Target, a PD-(D/E)XK endonuclease-like domain-containing protein from Peptostreptococcus: MIEKEILDYRLDKLIFSQNMLSAWKRSKKEFIDKYIRHIFWSDDSQLDRDYEQNMSYGRDFHLMCQRIFLGIDPIRSTSDYDKDLDRVKKIYRLYKNRYGQDVIFLPEHRIELKDRIQATYDLLVKVYENGELIRLDIWDWKTERKKIEKNYAENKMQTRVYMYVCKESIGSDLDYENIRMYYYQPAIDRQVMVDYSEDRHAANRNIIYSIIGEIRNLKLEDLREEV

Starting binder, a 121-residue nanobody (VHH): QVQLQESGGGLVQAGGSLRLSCAASGRTFSDLDIGWYRQAPGKERELVATIAVAGNTDYADSVRGRFTIARDNAKNTVYLQMNSLNPEDTAVYYCNAEEFNPRPFKVTNYWGQGTQVTVSS

Co-folded model of the target and the binder:
């Protein structure tokens, strides 16, 4: 049983991420359990083992991608992820070969807006021309092999939050068409690009703030009914 | 579409020099990363040298200091100057052009037919 003071405290402490908004859209109960009650995970060691191994693989892969885009000595191709990392290294090489010193990489880059909306980007790529920022490319590494379709990518909460946060922060002075997001699946060597526009930005704002508004209006009776 | 034609191969004695040329038709080289690859009999094709759009060059360790890659965008041609040749350099040499298109993100590779280089001892 959560008291009103605890509910108000936990709501006040929220920093809204795409995972939070996605949980809310899937199930109000799921959101409450995970982010308000902190009772998301059942105690099942077999499920925990499989989940932990999948999480470990994803963390290690993203750590290696971060190293690639920091320009730290490439991970040798004898690692467990050699082929997938070689494909990500190729993306790094393509940018460096095309733009030289006119490209800046921000791997594992976190941005939080003043109204407590945050995104952590696997990679932000800044492209310059004559000293002026002219383009932002968002990259998100997806390790699964199931093909990601463009329409699905365009409508993901992750896409909405990431492109919105980017435009409202580091991309504030860029035209919308100069902000792009890529989902890349190195296991199948497939990328999906999502374009941006003023209409998409407005839709993203409306969806994001509508969900945040619903979350901020949680009441004690909602917790008692959502068991 | 890009068509690539290599030239300048042939037979040379160890210690000698050759200059390979790769000429493009269909479009300009200025937006393409260009590479030389080689393949000896029974071996896999291997990278020899590259020159990027940004102008940076790279070389395989086995040829560093002996080979030089250069681009002449006015002639739409890339050269591989090969000095201090030894019999281990014997191979078919291929020109590669790599097109990076950031929208949509796409990479296309174009290959020449190859030119034989034979280094006798």
């Amino acid at each position: 049983m959560i008291e009103k003071e605890i509910l108000d405290y936990r709501l006040d402490k929220l920093i809204f991420s795409q995972n939070m908004l996605s949980a809310w859209k899937r199930s109000k109960k799921e959101f409450i359990d995970k982010y308000i009650r902190h009772i998301f995970w059942s105690d099942d060691s077999q499920l925990d083992r499989d989940y932990e191994q999948n999480m470990s693989y994803g963390r290690d892969f993203h750590l290696m991608c971060q190293r690639i885009f920091l320009g730290i000595d490439p991970i040798r191709s004898t690692s467990d992820y050699d082929k997938d990392l070689d494909r990500v290294k190729k993306i790094y090489r393509l940018y460096k070969n095309r733009y030289g010193q006119d490209v800046i990489f921000l791997p594992e880059h976190r941005i939080e807006l003043k109204d407590r909306i945050q995104a952590t980007y696997d990679l932000l790529v800044k492209v310059y021309e004559n000293g002026e920022l002219i383009r932002l490319d968002i990259w998100d590494w997806k390790t699964e092999r199931k093909k990601i379709e463009k329409n699905y990518a365009e409508n993901k909460m992750q896409t909405r939050v990431y492109m919105y946060v980017c435009k409202e922060s580091i991309g504030s002075d860029l035209d919308y068409e100069n902000i792009r997001m890529y989902y890349y699946q190195p296991a199948i060597d497939r990328q999906v690009m999502v374009d941006y526009s003023e209409d998409r930005h407005a839709a993203n704002r409306n969806i994001i703030y509508s969900i945040i508004g619903e979350i901020r209006n949680l009441k004690l009776e909602d917790l008692r009914e959502e068991v | 579409q890009v068509q690539l034609q290599e030239s300048g191969g042939g037979l040379v004695q160890a210690g000698g020099s050759l200059r390979l040329s790769c000429a493009a038709s269909g479009r300009t080289f200025s937006d393409l990363d260009i590479g030389w690859y080689r393949q000896a009999p029974g071996k896999e094709r291997e990278l020899v040298a590259t020159i990027a759009v940004a102008g940076n060059t790279d070389y395989a360790d086995s040829v560093r200091g002996r080979f030089t890659i250069a681009r002449d965008n006015a002639k739409n041609t890339v050269y591989l100057q090969m000095n201090s040749l030894n019999p281990e350099d014997t191979a078919v040499y291929y020109c590669n052009a790599e097109e990076f298109n950031p929208r949509p993100f796409k990479v296309t590779n174009y290959w020449g037919q190859g030119t034989q280089v034979t280094v006798s001892s």

The site on the target comprised a helical stretch, including Ile91, Arg93, Leu94, Asn97 and Arg98, and strands bearing Trp139, Arg180, Tyr182, Gln191 and Met193, with Asp195 in a loop. Initially, the binder's CDR1 and CDR2 loops gathered around target Asn97, while CDR3 spanned helix and strands. Numbering is sequential along each chain and follows no antibody scheme. All structures, and all gains or losses in binding, were computed rather than measured.

The first design combined F100L and P104V in CDR3, and the result was a gain in predicted binding over the start. Leu100 kept the phenylalanine's packing against target Leu94 and Arg98 but lost its backbone hydrogen bond to Arg98. Whereas Pro104 had only grazed target Met193, Val104 made a backbone hydrogen bond to Gln191. Binder Pro102 and Arg103 gained backbone bonds to target Arg180 and Tyr182, respectively, and binder Lys106 settled against Gln191. Replacing proline frees a backbone NH and may have helped the loop fit the strands, although neither substitution was tested alone. This became the working design.

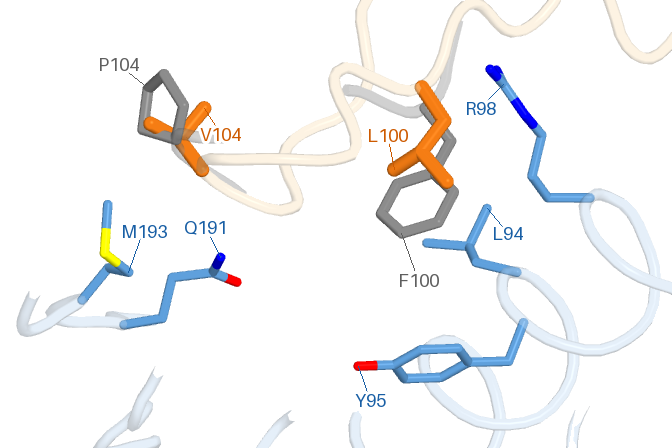
F100L and P104V, with old side chains in gray, new ones in orange, and target residues including Leu94, Arg98 and Gln191 in blue. Only one of the repeated predictions is pictured each time, with dashes for its possible hydrogen bonds; the text follows the consensus of the predictions, so the two can differ.

With D33W and V107I, predicted binding dropped sharply. Binder Asp33 had touched and hydrogen-bonded to target Asn97, and binder Val107 had rested on target Leu94. The variant could not be placed reliably, so its contacts were unknown. Either larger side chain, particularly tryptophan, may have crowded the helix.

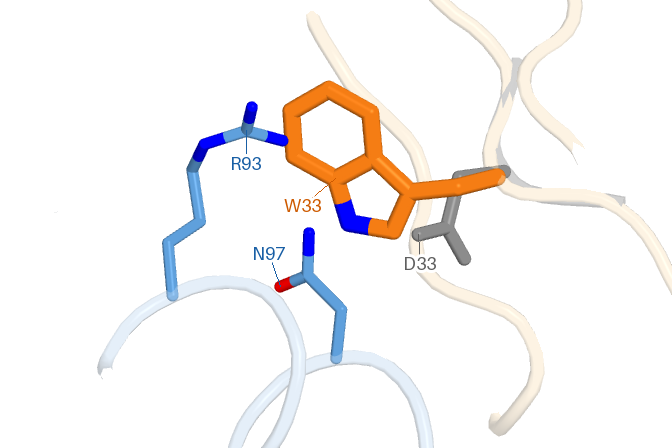
D33W overlaid on the earlier design's pose, near target Arg93 and Asn97.

P102L with F105Y was predicted to make the binder hold far less tightly. Binder Phe105 had nestled among target Ile91, Leu94, Tyr95, Trp139 and Tyr182, with its backbone bonded to Gln191. No dependable binding mode emerged for the variant. A tyrosine hydroxyl may suit this largely nonpolar pocket poorly, or losing the rigid Pro102 may have loosened its backbone bond to target Arg180.

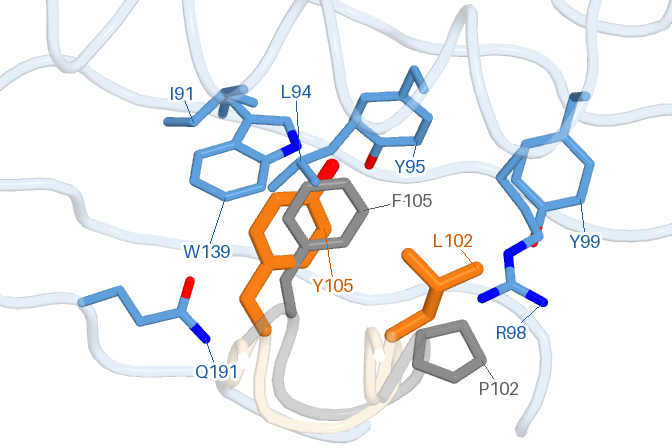
F105Y and P102L with target residues including Ile91, Leu94, Tyr95 and Trp139.

V53T, V104P and F105L together gave a large computed loss relative to the working design, with no convincing arrangement of the complex. Threonine added polarity where binder Val53 had met target Arg98, and proline returned where Val104 had bonded to target Gln191. Leucine kept position 105 hydrophobic but may have filled the pocket less well than an aromatic ring. These effects could not be separated.

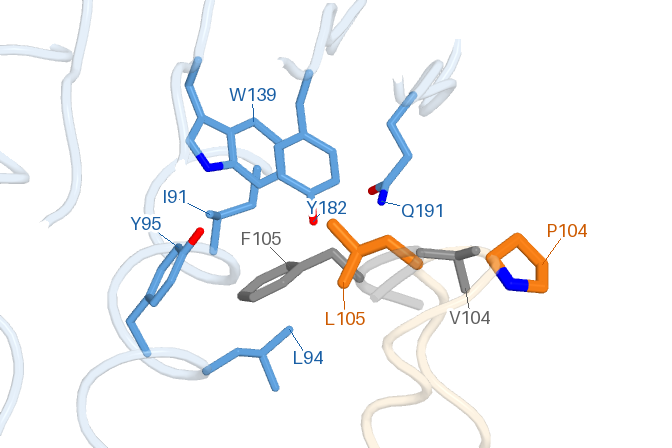
F105L and V104P overlaid on the earlier pose, with target residues including Trp139, Tyr182 and Gln191.

Given A54G, F105R and K106R, modelled binding fell steeply, and the binder's position became uncertain. Binder Ala54 had shared a backbone-to-backbone hydrogen bond with target Asn97, and Lys106 had lain against target Gln191. Putting a charge into the nonpolar pocket occupied by Phe105 was a plausible cause, though glycine's flexibility or the bulkier Arg106 could have contributed.

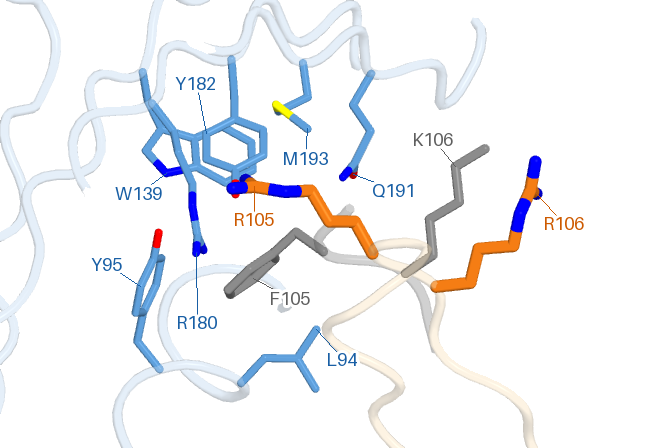
F105R and K106R overlaid on the earlier pose, with target residues including Leu94, Trp139 and Gln191.

R103P alone made the predicted hold on the target much weaker and left no trustworthy pose. Binder Arg103 had packed against target Arg180 and Met193, formed a salt bridge with Asp195, and bonded through its backbone to Tyr182. Proline lacks the long side chain, the charge and the backbone NH, and it restricts loop shape. Any of these differences might explain the loss.

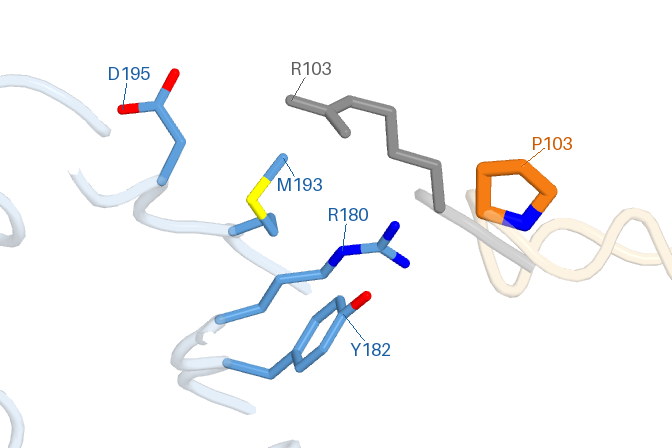
R103P with target Arg180, Tyr182, Met193 and Asp195.

For D33P, A52G and L100I, the result was a large loss in predicted binding. Binder Asp33 and Ala52 had both contacted target Asn97, while Leu100 had covered target Leu94 and Arg98. The new contacts could not be established. Proline and glycine may have reshaped the loops around Asn97, or isoleucine, which branches closer to the backbone, may have fitted the helix poorly.

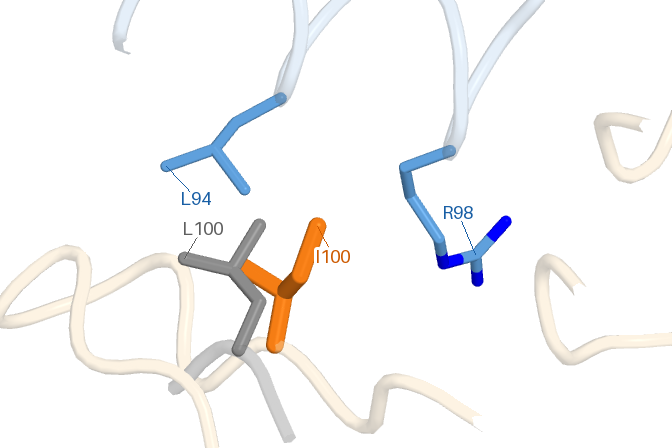
L100I with target Leu94 and Arg98.

With the single CDR2 substitution A52Y, predicted binding rose. Tyr52 packed against target Asn97, as alanine had. Binder Ala54 gained packing on that residue, while binder Asp33 lost both its packing and its hydrogen bond there. The broad ring may have covered the asparagine's flat amide well enough to outweigh those losses. A52Y was carried into the working design.

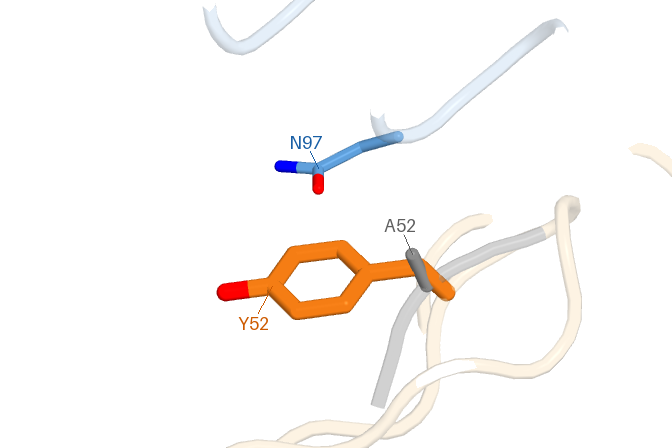
A52Y with target Asn97.

D31Y with A54G was expected to make the binder stick much less tightly, and no clear placement was found. Binder Asp31 had only brushed target Arg98, whereas Ala54 had both packed against and bonded to target Asn97. Glycine may have loosened CDR2, and tyrosine removed a negative charge that could have attracted the arginine.

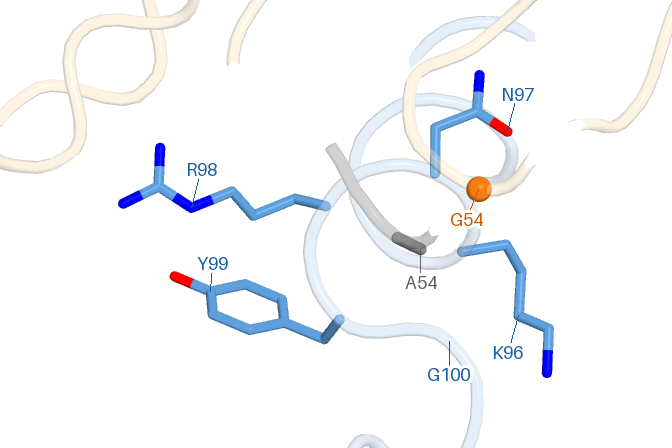
A54G with target residues Lys96 through Gly100.

The design carrying D33E, L100N and F105Q showed a large computed loss and gave no reliable complex. Binder Asp33 had been only marginally in contact with target Asn97. Leu100 and Phe105, however, had supplied hydrophobic packing around target Leu94, which polar amides would probably replace poorly.

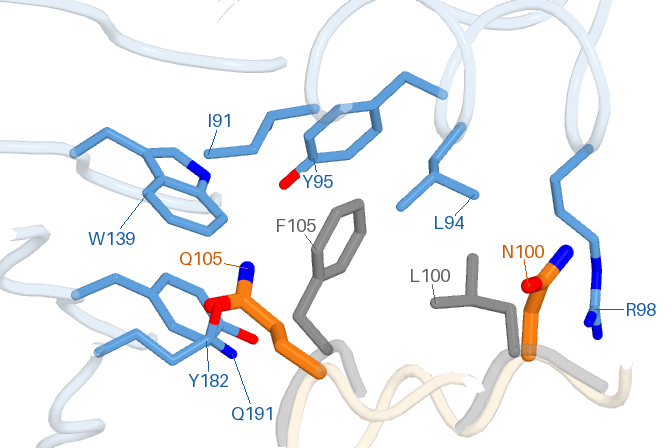
F105Q and L100N overlaid on the earlier pose, with target residues including Leu94, Arg98 and Trp139.

Given I34M, Y52A and T57I, modelled binding rose. The restored Ala52 still packed against target Asn97, where binder Asp33 regained packing and Ala54 lost it. Binder positions 34 and 57 made no consistent target contact before or after, so the contacts did not explain the gain. Since tyrosine had earlier outperformed alanine at position 52, Met34, Ile57 or both may have helped indirectly by supporting the loops. All three substitutions entered the working design.

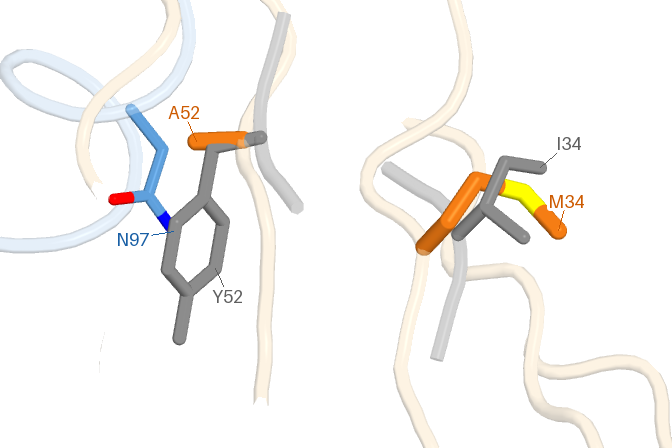
Y52A and I34M with target Asn97.

D33Y and R103W made the predicted attachment far weaker, with no well-defined pose. Tryptophan could not reproduce the salt bridge from binder Arg103 to target Asp195, and tyrosine added bulk where binder Asp33 had met target Asn97. Either change could have been responsible.

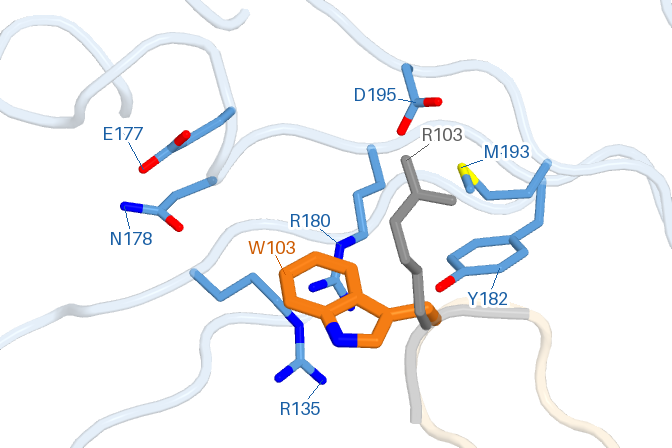
R103W overlaid on the earlier pose, with target residues including Arg180, Met193 and Asp195.

D58E, V104P and N109D produced a large loss in computed binding. Binder positions 58 and 109 had lacked stable contacts, but Glu58 now grazed target Arg93 and Asp109 formed a salt bridge with target Lys90. Pro104 packed against target Met193, whereas valine had by this stage only skimmed Tyr182 and Gln191. Binder Glu44 and Glu98 gained salt bridges to target Lys83 and Lys90, respectively, and binder Arg103 bonded to the backbone of target Glu177. However, target Asn97 lost its packing with binder Asp33 and its hydrogen bonds to Ala54 and Asn56. The added charge pairs apparently could not compensate for that loosened grip.

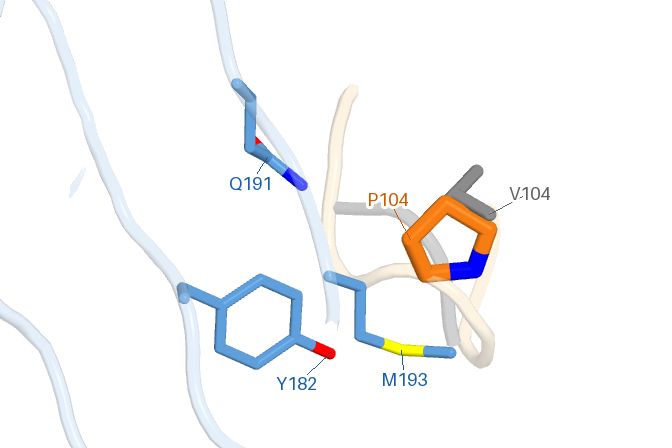
V104P with target Tyr182, Gln191 and Met193.

With L100V and P102V, predicted binding stayed about level. The shorter Val100 retained contact with target Leu94 but lost Arg98, which binder Val102 picked up. Position 102 kept its backbone bond to target Arg180 but not to Tyr182. Binder Arg103 exchanged packing on Arg180 for a close approach of like charges, and Phe105 lost its contact with target Ile91 and its bond to Gln191. The new packing may have offset these losses, and the working design was left unchanged.

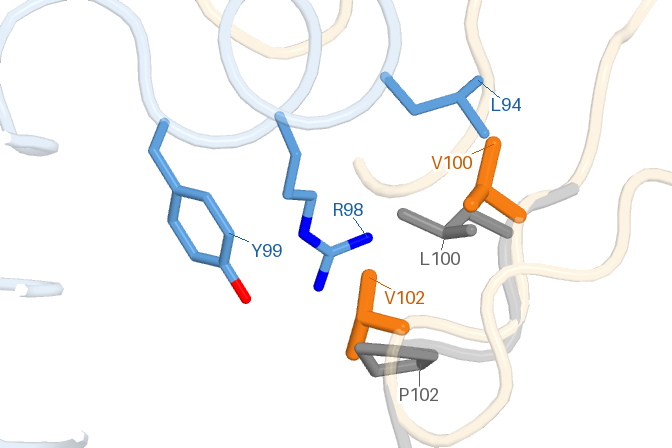
P102V and L100V with target Leu94, Arg98 and Tyr99.

The best design overall carried I34M, T57I, F100L and P104V: QVQLQESGGGLVQAGGSLRLSCAASGRTFSDLDMGWYRQAPGKERELVATIAVAGNIDYADSVRGRFTIARDNAKNTVYLQMNSLNPEDTAVYYCNAEELNPRVFKVTNYWGQGTQVTVSS

Its predicted binding was far better than that of the start, and its interface was modelled with moderate confidence.

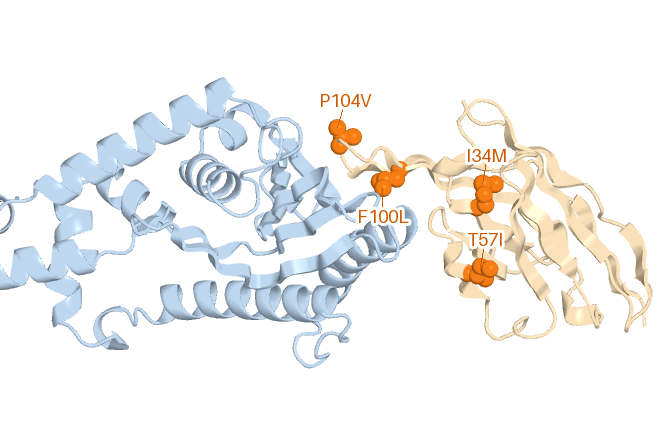
The final complex, with the target in pale blue, the binder in pale orange, and side chains differing from the start as orange spheres.

Overall, the predictions favored a binder that held both the target's helix and its strands. In CDR3, this meant Phe105 in the hydrophobic pocket, nonpolar residues at 100 and 107 against target Leu94, and Arg103 reaching target Asp195. The loop's backbone bonded to target Arg180, Tyr182 and Gln191, and designs with valine at 104 fared better than those with proline, although that change was never isolated. Around target Asn97, the favored binder kept Asp33, alanine or tyrosine at 52, and hydrogen bonds from Asn56 and the backbones of Val53 and Ala54, with Met34 and Ile57 possibly helping indirectly. Its acidic Asp31 and Glu98 paired with target Arg98 and Arg93, respectively. The clearest substitution to avoid was proline at 103. Evidence from combined substitutions also argued against replacing binder Phe105 or Asp33, placing glycine in CDR2, or giving up the contacts with target Asn97 for salt bridges elsewhere.